Client: What is the target, and where is its binding site?

Consultant: It is a Streptomyces protein with a gamma-glutamylcyclotransferase AIG2-like domain. The site spans exposed strands, a neighbouring helix and nearby loops. All structures and binding effects here are computed, not measured.

Client: The target sequence is MVPVEVHGIAVGCSAHIGRYGYVASAPYTAPGARTPLVISWLDDEQLAAVDATEYPNYRRVLLSGEQYPMLMPSGERLPAAYLYVGERGVLMSPDGTERPLPGGGDQSALLTRLLAGSPRLRELLGPDPRSWVTRAGTDPAVRREGTRIFQEEGWTLPQPDLLHRPHHGPGGAVGPQGHDALSTPE

The starting 70-residue minibinder is MSDLSKQLLEFLQKKQELKKLMNQGDADEIAKVVDQFLDIMEKMQEQRDSSGRRSRRSPVILFFFFFFFF

This is the structural model for those sequences.
């Protein structure tokens, strides 16, 4: 695994309640962001394994190094890389600041903040992170309803630009290590 | 089943264990399981490299929760 600085992408919270009540991370477009992330080089079987762990809440997409520079420690730029994007977008702050909630923080603090922002979530999931984990961890219907509440309360920022399947078209211009090299099935 | 298929299953199982622990485990328990997960990933890459058969490899940005929760 190799560190990389990705420009124009930040890490937020996926707008769904996952298995065990966990709220996972998801990327979003953030102009001016410089985000330290990790890259691995995977073969097709390893990619299929990761796809299986991300389905159905994430889609694998091809991120353009032209649009989103990806800088390795050597100073070399990657022309493209795969990225898993949340199908439901990312959570916004429930306080109306129009900023996505940062991902990668303490789960208990995140759940507390979400419960504070919604009487509907408190009715479904109880007053605190322990009740959230118990109820959402044991009941898939509770997870689906909580995820639906995120959407209905307008706390989601959809990511259409990231979910657009990259396609360069036949005969299109290709950078030195363009997307076509990654998508060629041979 | 191949040894690689067995390693893929272990990878998936360990990832689910980590997700469960992030809500319930303490920091020492999480760190131990993170180390085990990284070891599985390293062994998978080493075994593929030593097979004598080259495969196409693709760069993938990975959002592992341990990079955002420690």
């Amino acid at each position: 695994m190799v560190p990389v600085e990705v420009h124009g992408i930040a890490v937020g919270c996926s707008a769904h309640i996952g298995r065990y009540g966990y709220v996972a991370s998801a990327p979003y477009t953030a102009p001016g962001a410089r985000t330290p992330l990790v890259i691995s080089w995977l073969d097709d079987e390893q990619l299929a394994a990761v796809d299986a762990t991300e389905y159905p809440n994430y889609r694998r997409v091809l991120l353009s190094g032209e649009q989103y520079p990806m800088l390795m420690p050597s100073g070399e730029r990657l022309p493209a890389a795969y990225l898993y994007v949340g199908e439901r977008g990312v959570l916004m702050s429930p306080d109306g600041t129009e900023r996505p909630l940062p991902g990668g923080g303490d789960q208990s603090a995140l759940l507390t903040r979400l419960l504070a922002g919604s009487p509907r979530l408190r009715e479904l999931l109880g007053p605190d992170p322990r009740s959230w984990v118990t109820r959402a961890g044991t009941d898939p219907a509770v997870r689906r309803e909580g995820t639906r509440i995120f959407q209905e309360e307008g706390w989601t920022l959809p990511q259409p630009d990231l979910l657009h399947r990259p396609h360069h078209g036949p005969g299109g211009a290709v950078g030195p290590q363009g997307h076509d090299a990654l998508s060629t099935p041979e | 089943m191949s040894d690689l298929s067995k390693q893929l299953l272990e990878f998936l199982q360990k990832k689910q264990e980590l997700k469960k622990l992030m809500n319930q485990g303490d920091a020492d328990e999480i760190a131990k399981v993170v180390d085990q997960f990284l070891d599985i990933m390293e062994k998978m890459q080493e075994q593929r490299d030593s097979s004598g058969r080259r495969s196409r490899r693709s760069p993938v940005i990975l959002f592992f929760f341990f990079f955002f929760f420690f």

Does its mutation F11A hurt or help binding? Phe11, in the first helix, grazes target Val50.

Consultant: Neither, the predictions say. Alanine makes no lasting contact, so the ring probably contributes little. The starting design remains the current lead.

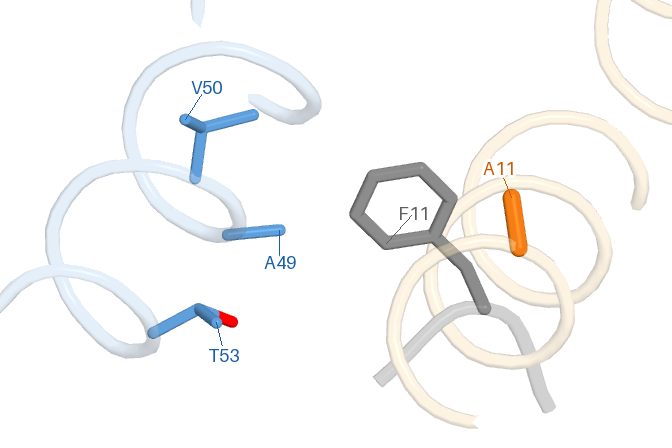
F11A near target Ala49, Val50 and Thr53, with the old side chain gray, the new one orange and target residues blue. The close-ups each come from a single predicted structure, whose polar contacts are dashed; only those that persist from model to model count as bonds in the text.

Client: Do K15L, Q16Y and L62K compromise recognition? Lys15 forms a salt bridge with target Glu54, Gln16 brushes Arg19 and Tyr20, and strand residue Leu62 pairs with Val38 through its backbone.

Consultant: Yes, predicted recognition suffers, and no reliable pose emerges. Losing the salt bridge or putting charge beside nonpolar residues could each be responsible.

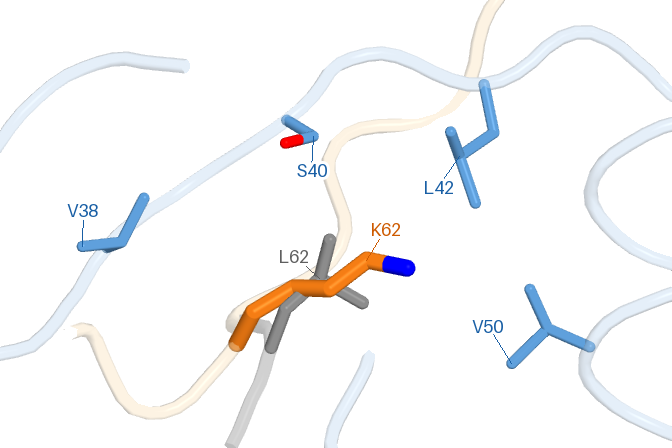
L62K beside target Val38, Ser40, Leu42 and Val50.

Client: Does F70S make the binder stickier? Its terminal Phe70 has no consistent target contact.

Consultant: No, it models as about equally sticky. Serine finds no partner either, suggesting this position matters little.

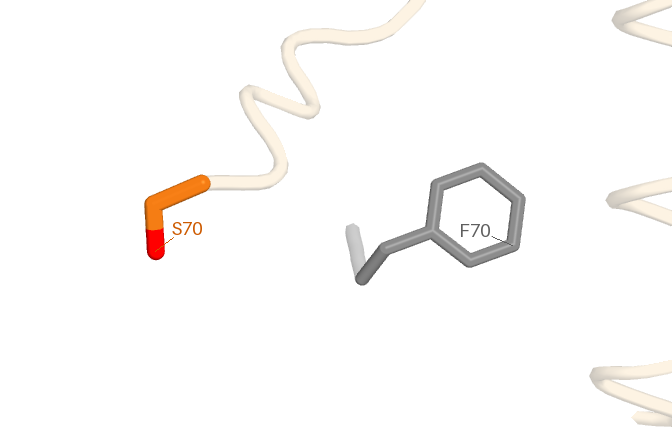
F70S, with the old binder laid onto the new pose and no target residue close enough to draw.

Client: Do V60E, I61V and F69P hurt or help? In the strand, Val60 meets target Leu42, Tyr82 and Tyr84, and Ile61 meets Leu37, Ile39, Ala81 and Leu83. Phe69 skims Tyr22 and Ser25.

Consultant: They are predicted to hurt, leaving the placement uncertain. Burying glutamate in a hydrophobic patch is a plausible cause, though the smaller valine or helix-breaking proline may contribute.

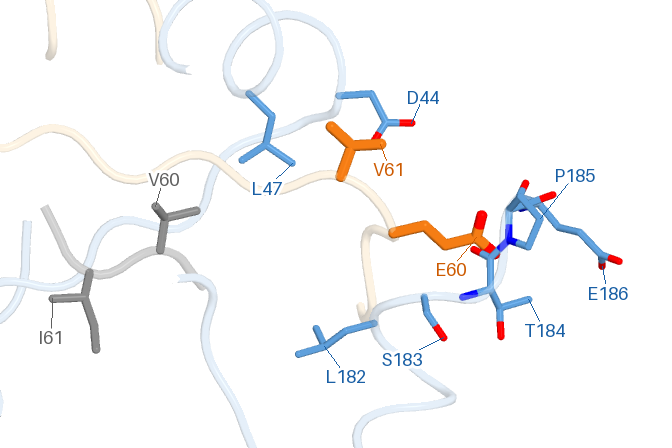
I61V and V60E laid onto the earlier pose, with target residues including Asp44 and Leu47.

Client: Do K19R and F68W compromise recognition? Lys19 lightly touches target Tyr20 and Tyr22, while Phe68, in the last helix, rests against Val11 and Gly104.

Consultant: Yes, computed recognition is compromised. Both mutations add bulk, but without a dependable pose the cause is unclear.

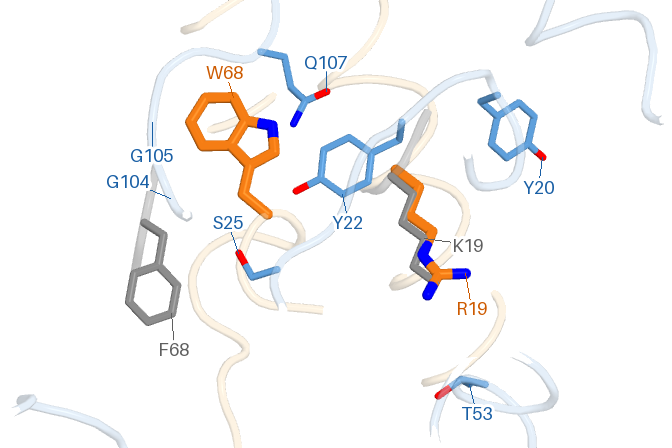
F68W and K19R laid onto the earlier pose, near target Tyr20, Tyr22, Thr53 and Gly104.

Client: Do Q16E and S55K make it stickier? Gln16 sits at the edge of target Arg19 and Tyr20, and loop residue Ser55 brushes Asp43.

Consultant: No, expected stickiness is about the same. The new charges complement their neighbours, but the contacts stay glancing, probably too loose to matter.

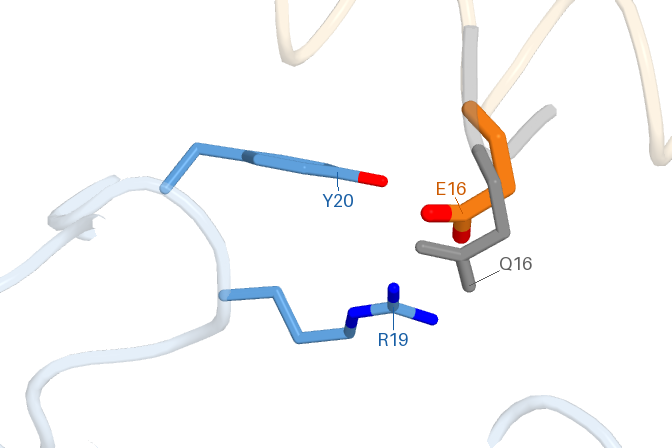
Q16E near target Arg19 and Tyr20.

Client: Do M22A and F63V hurt or help? Met22 leans on target Tyr22, and Phe63, just past the strand, covers Val11, Pro27, Leu37 and Leu83.

Consultant: Neither, as modelled. Ala22 still reaches Tyr22, and Val63 keeps Val11 and Pro27. New contacts from the binder's Phe67, Phe69 and Phe70 may offset those lost.

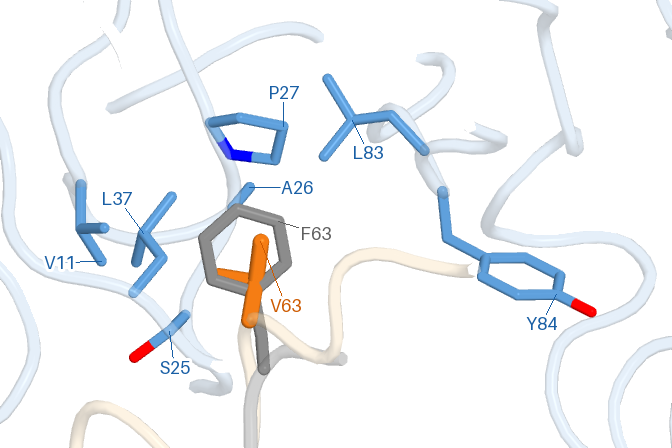
F63V among target Val11, Pro27, Leu37 and Leu83.

Client: Do K20Y, M41A and R57K compromise recognition? Lys20 lies against target Tyr20, Met41 against Met1, and Arg57 against Trp41 and Leu42.

Consultant: Yes, predicted recognition weakens, with no trustworthy pose. Each mutation alters an existing contact, so I cannot single one out.

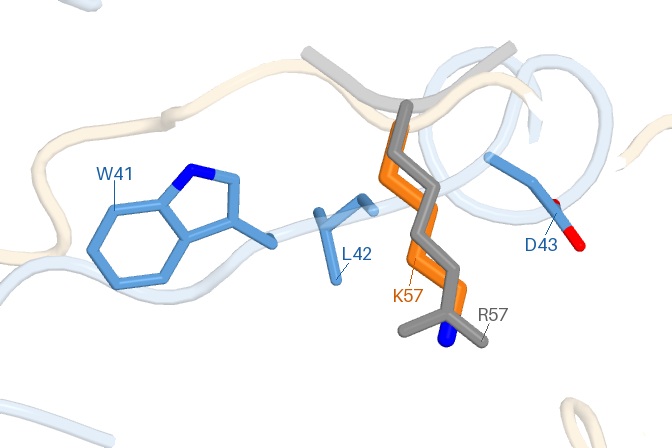
R57K beside target Trp41, Leu42 and Asp43.

Client: Do Q45E, V60I and F68W make it stickier? Gln45, in the second helix, grazes target Ser40, Trp41 and Leu42. Val60 meets Leu42, Tyr82 and Tyr84, and Phe68 meets Val11 and Gly104.

Consultant: Yes, it is predicted to be stickier, and this mutant becomes the current lead. Glu45 hydrogen-bonds to target Ser40 and the backbone of Met1 and Trp41. Ile60 adds packing with Ser40 and Leu47, and Trp68 moves to Leu37. Polar anchoring and fuller packing may both contribute.

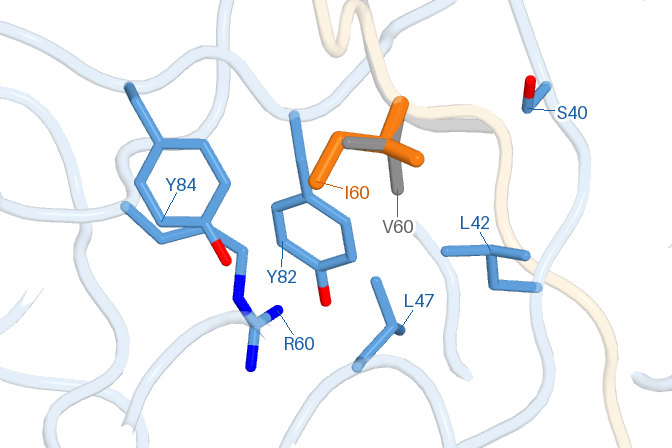
V60I among target Ser40, Leu42, Leu47, Tyr82 and Tyr84.

Client: Do L8I, R54D and R56L hurt or help? Leu8 contacts target Gln46 and Ala49, Arg54 has no regular partner, and Arg56 forms salt bridges with Asp44 and Asp180.

Consultant: Neither, computationally. Ile8 keeps Ala49, Asp54 stays free, and Leu56 gives up the salt bridges, which therefore seem dispensable.

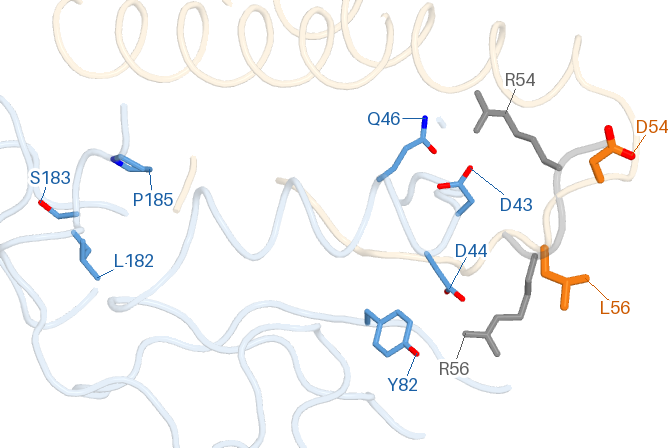
R56L and R54D near target Asp43, Asp44 and Ser183.

Client: Do F11W and I60L compromise recognition? Phe11 now rests on target Val50, and Ile60 sits among Ser40, Leu42, Leu47, Tyr82 and Tyr84.

Consultant: No, modelled recognition is unaffected. Trp11 keeps Val50, while Leu60 holds Leu47, both tyrosines and the backbone bond to Ser40. Both positions appear to tolerate another hydrophobic shape.

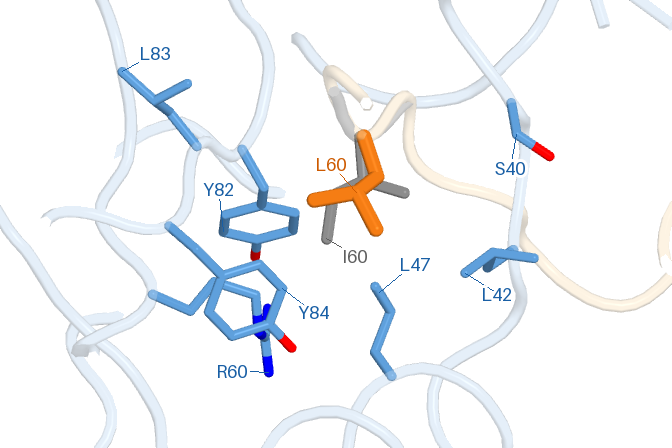
I60L among target Ser40, Leu47, Tyr82 and Tyr84.

Client: Do K20R and F65V make it stickier? Lys20 contacts target Tyr20, and Phe65 only skims Ser25.

Consultant: No, about equally sticky in the predictions. Arg20 lies against the same ring and Val65 loses a marginal contact, so the substitutions seem to cost little.

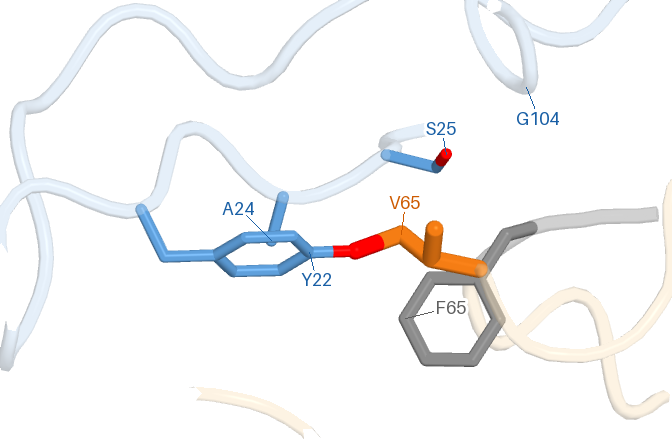
F65V near target Tyr22, Ala24, Ser25 and Gly104.

Client: Do E45Y, R57H and F65H hurt or help? The binder's Glu45 hydrogen-bonds to target Met1, Ser40 and Trp41, Arg57 leans on Trp41, and Phe65 brushes Ser25.

Consultant: They hurt predicted binding. Tyr45 touches target Met1 and Val2 but makes none of those hydrogen bonds. His57 contacts Trp41, Leu42 and Asp43, and His65 has no stable partner. Losing the carboxylate is my main suspect, though it is not isolated.

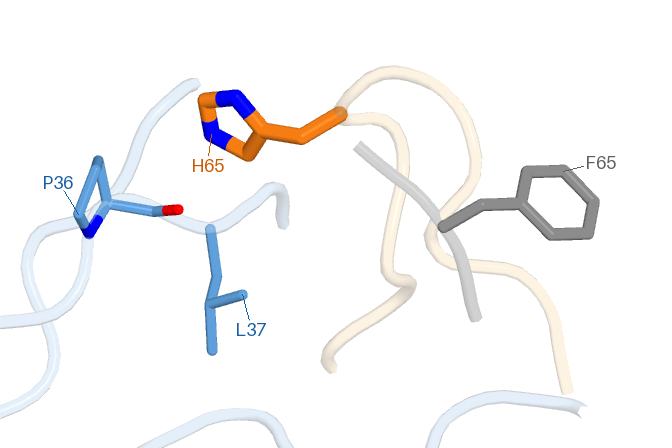
F65H near target Pro36 and Leu37, with the old binder laid onto the new pose.

Client: Does G25L compromise recognition? Gly25, in the loop after the first helix, makes no persistent target contact.

Consultant: Yes, it is compromised in the model. Leucine reaches target Gln107 and Ser108, so the new contacts do not explain the loss. Perhaps the turn needs glycine's backbone freedom.

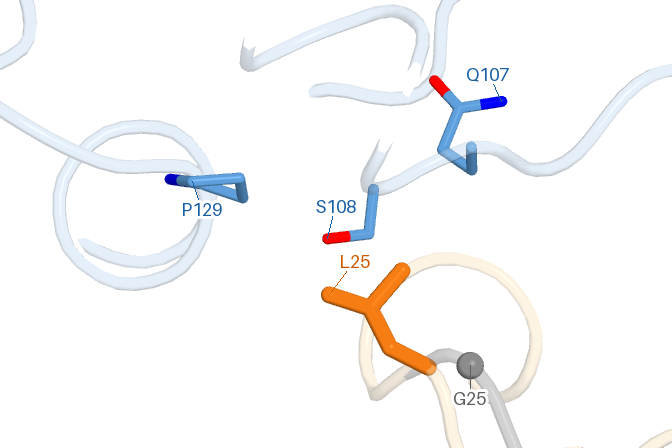
G25L near target Gln107, Ser108 and Pro129.

Client: Do L62F and F64P make it stickier? Leu62 now only grazes target Val38, Ser40, Leu42 and Tyr84, and Phe64 contacts Ser25.

Consultant: Yes, stickier by prediction, making this mutant the current lead. Phe62 nestles among target Met1, Ser40, Leu42, Val50 and Tyr84 and pairs with the Val38 backbone. Pro64 meets Leu37, while the binder's Phe63 gains Val11, Ser25 and Ala26. The ring may fill the space better, and proline may steady the strand's exit.

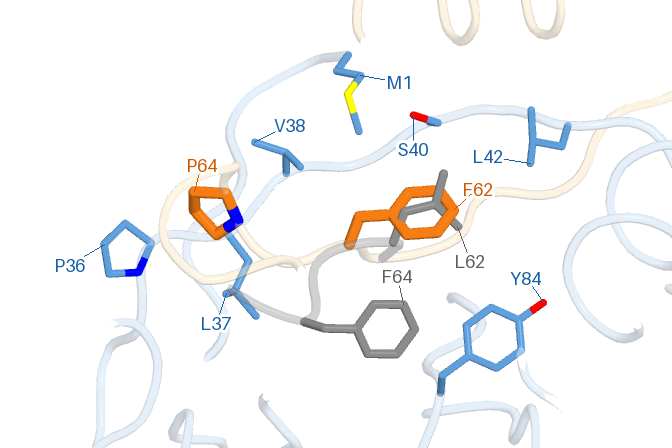
L62F and F64P among target Met1, Leu37, Val38, Leu42 and Tyr84.

Client: Do L4N and L8I hurt or help? Early in the first helix, Leu4 touches target Glu45 and Leu8 touches Ala49.

Consultant: They are expected to help, and join the current lead. Asn4 hydrogen-bonds to target Asp43, Glu45 and Gln46, and Ile8 contacts Glu45, Gln46 and Ala49. An amide plausibly suits this polar patch better than leucine. L8I also appeared in a neutral mutant, which hints at Asn4 without proving it.

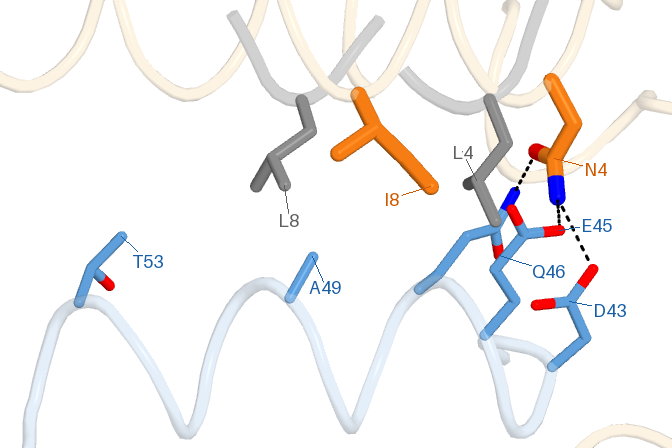
L4N and L8I beside target Asp43, Glu45, Gln46 and Ala49.

Client: Do R57A, S58T and P59T compromise recognition? Arg57 contacts target Trp41, Leu42 and Asp43 and hydrogen-bonds to Gln46. Ser58 pairs with the Leu42 backbone, and Pro59 with Tyr82 while touching Ile39, Trp41 and Ala81.

Consultant: Yes, predicted recognition is severely compromised, and the pose shifts. Ala57 loses contact, Thr58 merely leans on Trp41, and Thr59 makes only faint contacts. Their backbone pairing disappears, along with the bond from binder Ile60 to target Ser40. This stretch probably holds the strand in register.

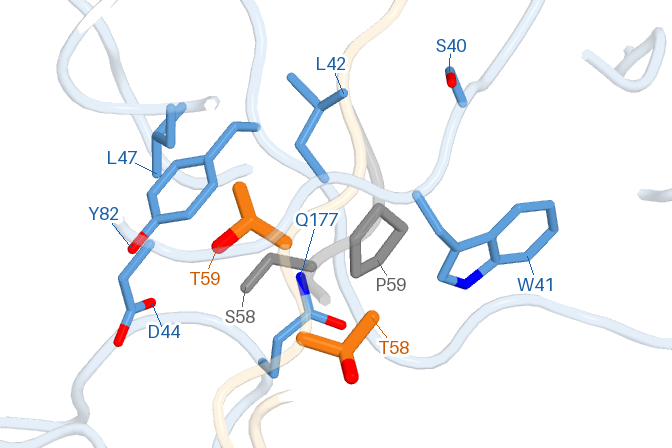
P59T and S58T near target Ser40, Trp41, Leu42 and Tyr82.

Client: Does K19R make it stickier? Lys19 now lies against target Tyr20 and Tyr22.

Consultant: Yes, it models as stickier and is carried forward. Arginine keeps Tyr20 and hydrogen-bonds to the backbone of target Thr53, probably thanks to its longer reach. K19R and F68W together lowered predicted binding in the starting design, yet the current lead now holds both, so context evidently matters.

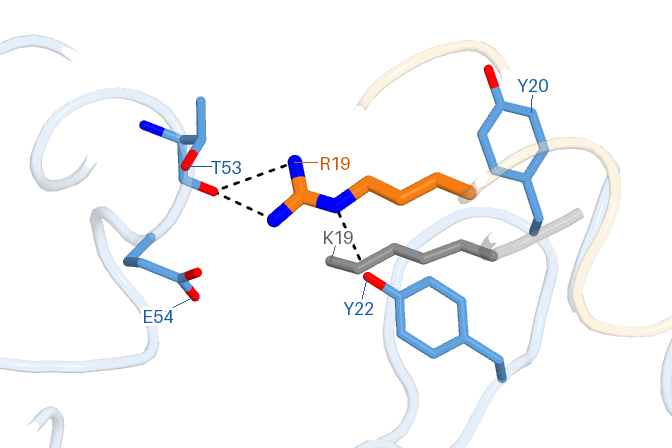
K19R among target Tyr20, Tyr22, Thr53 and Glu54.

Client: Which design is best overall?

Consultant: That last mutant, carrying L4N, L8I, K19R, Q45E, V60I, L62F, F64P and F68W. Its predicted binding is far better than the start's, with a confidently modelled interface.

Its sequence is MSDNSKQILEFLQKKQELRKLMNQGDADEIAKVVDQFLDIMEKMEEQRDSSGRRSRRSPIIFFPFFFWFF

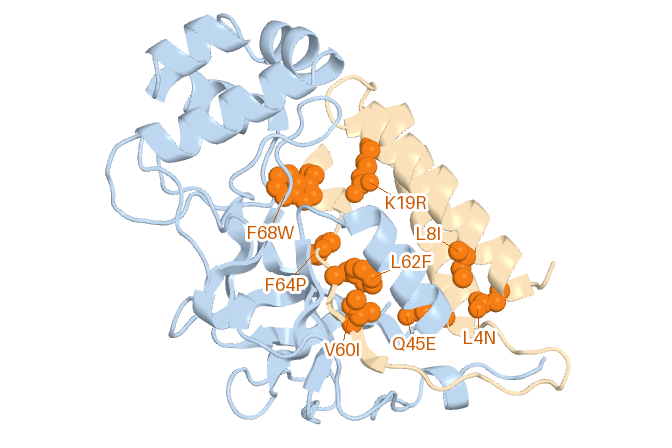
The final complex, with the target pale blue, the binder pale orange and side chains that differ from the start as orange spheres.

Client: What does this target want from a binder?

Consultant: The predictions favor a strand at binder positions 58 to 62, pairing with the backbones of target Val38, Ser40, Leu42 and Tyr82. They favor hydrophobic side chains along it: isoleucine or leucine at 60, isoleucine at 61 and phenylalanine at 62, flanked by Pro59 and Pro64.

Around that core they favor polar anchors on the binder: Asn4 at the target's Asp43, Glu45 and Gln46, glutamate at 45 facing Ser40 and nearby backbone, Lys15 opposite Glu54, and Arg19 reaching Thr53. Binder positions 11, 56 and 70 look forgiving.

They disfavor leucine in place of Gly25 and, above all, rewriting binder residues 57 to 59 together. Charge at 60 or 62, tyrosine at 45 and any replacement tried for Arg57 also look best avoided, though each appears only alongside other mutations.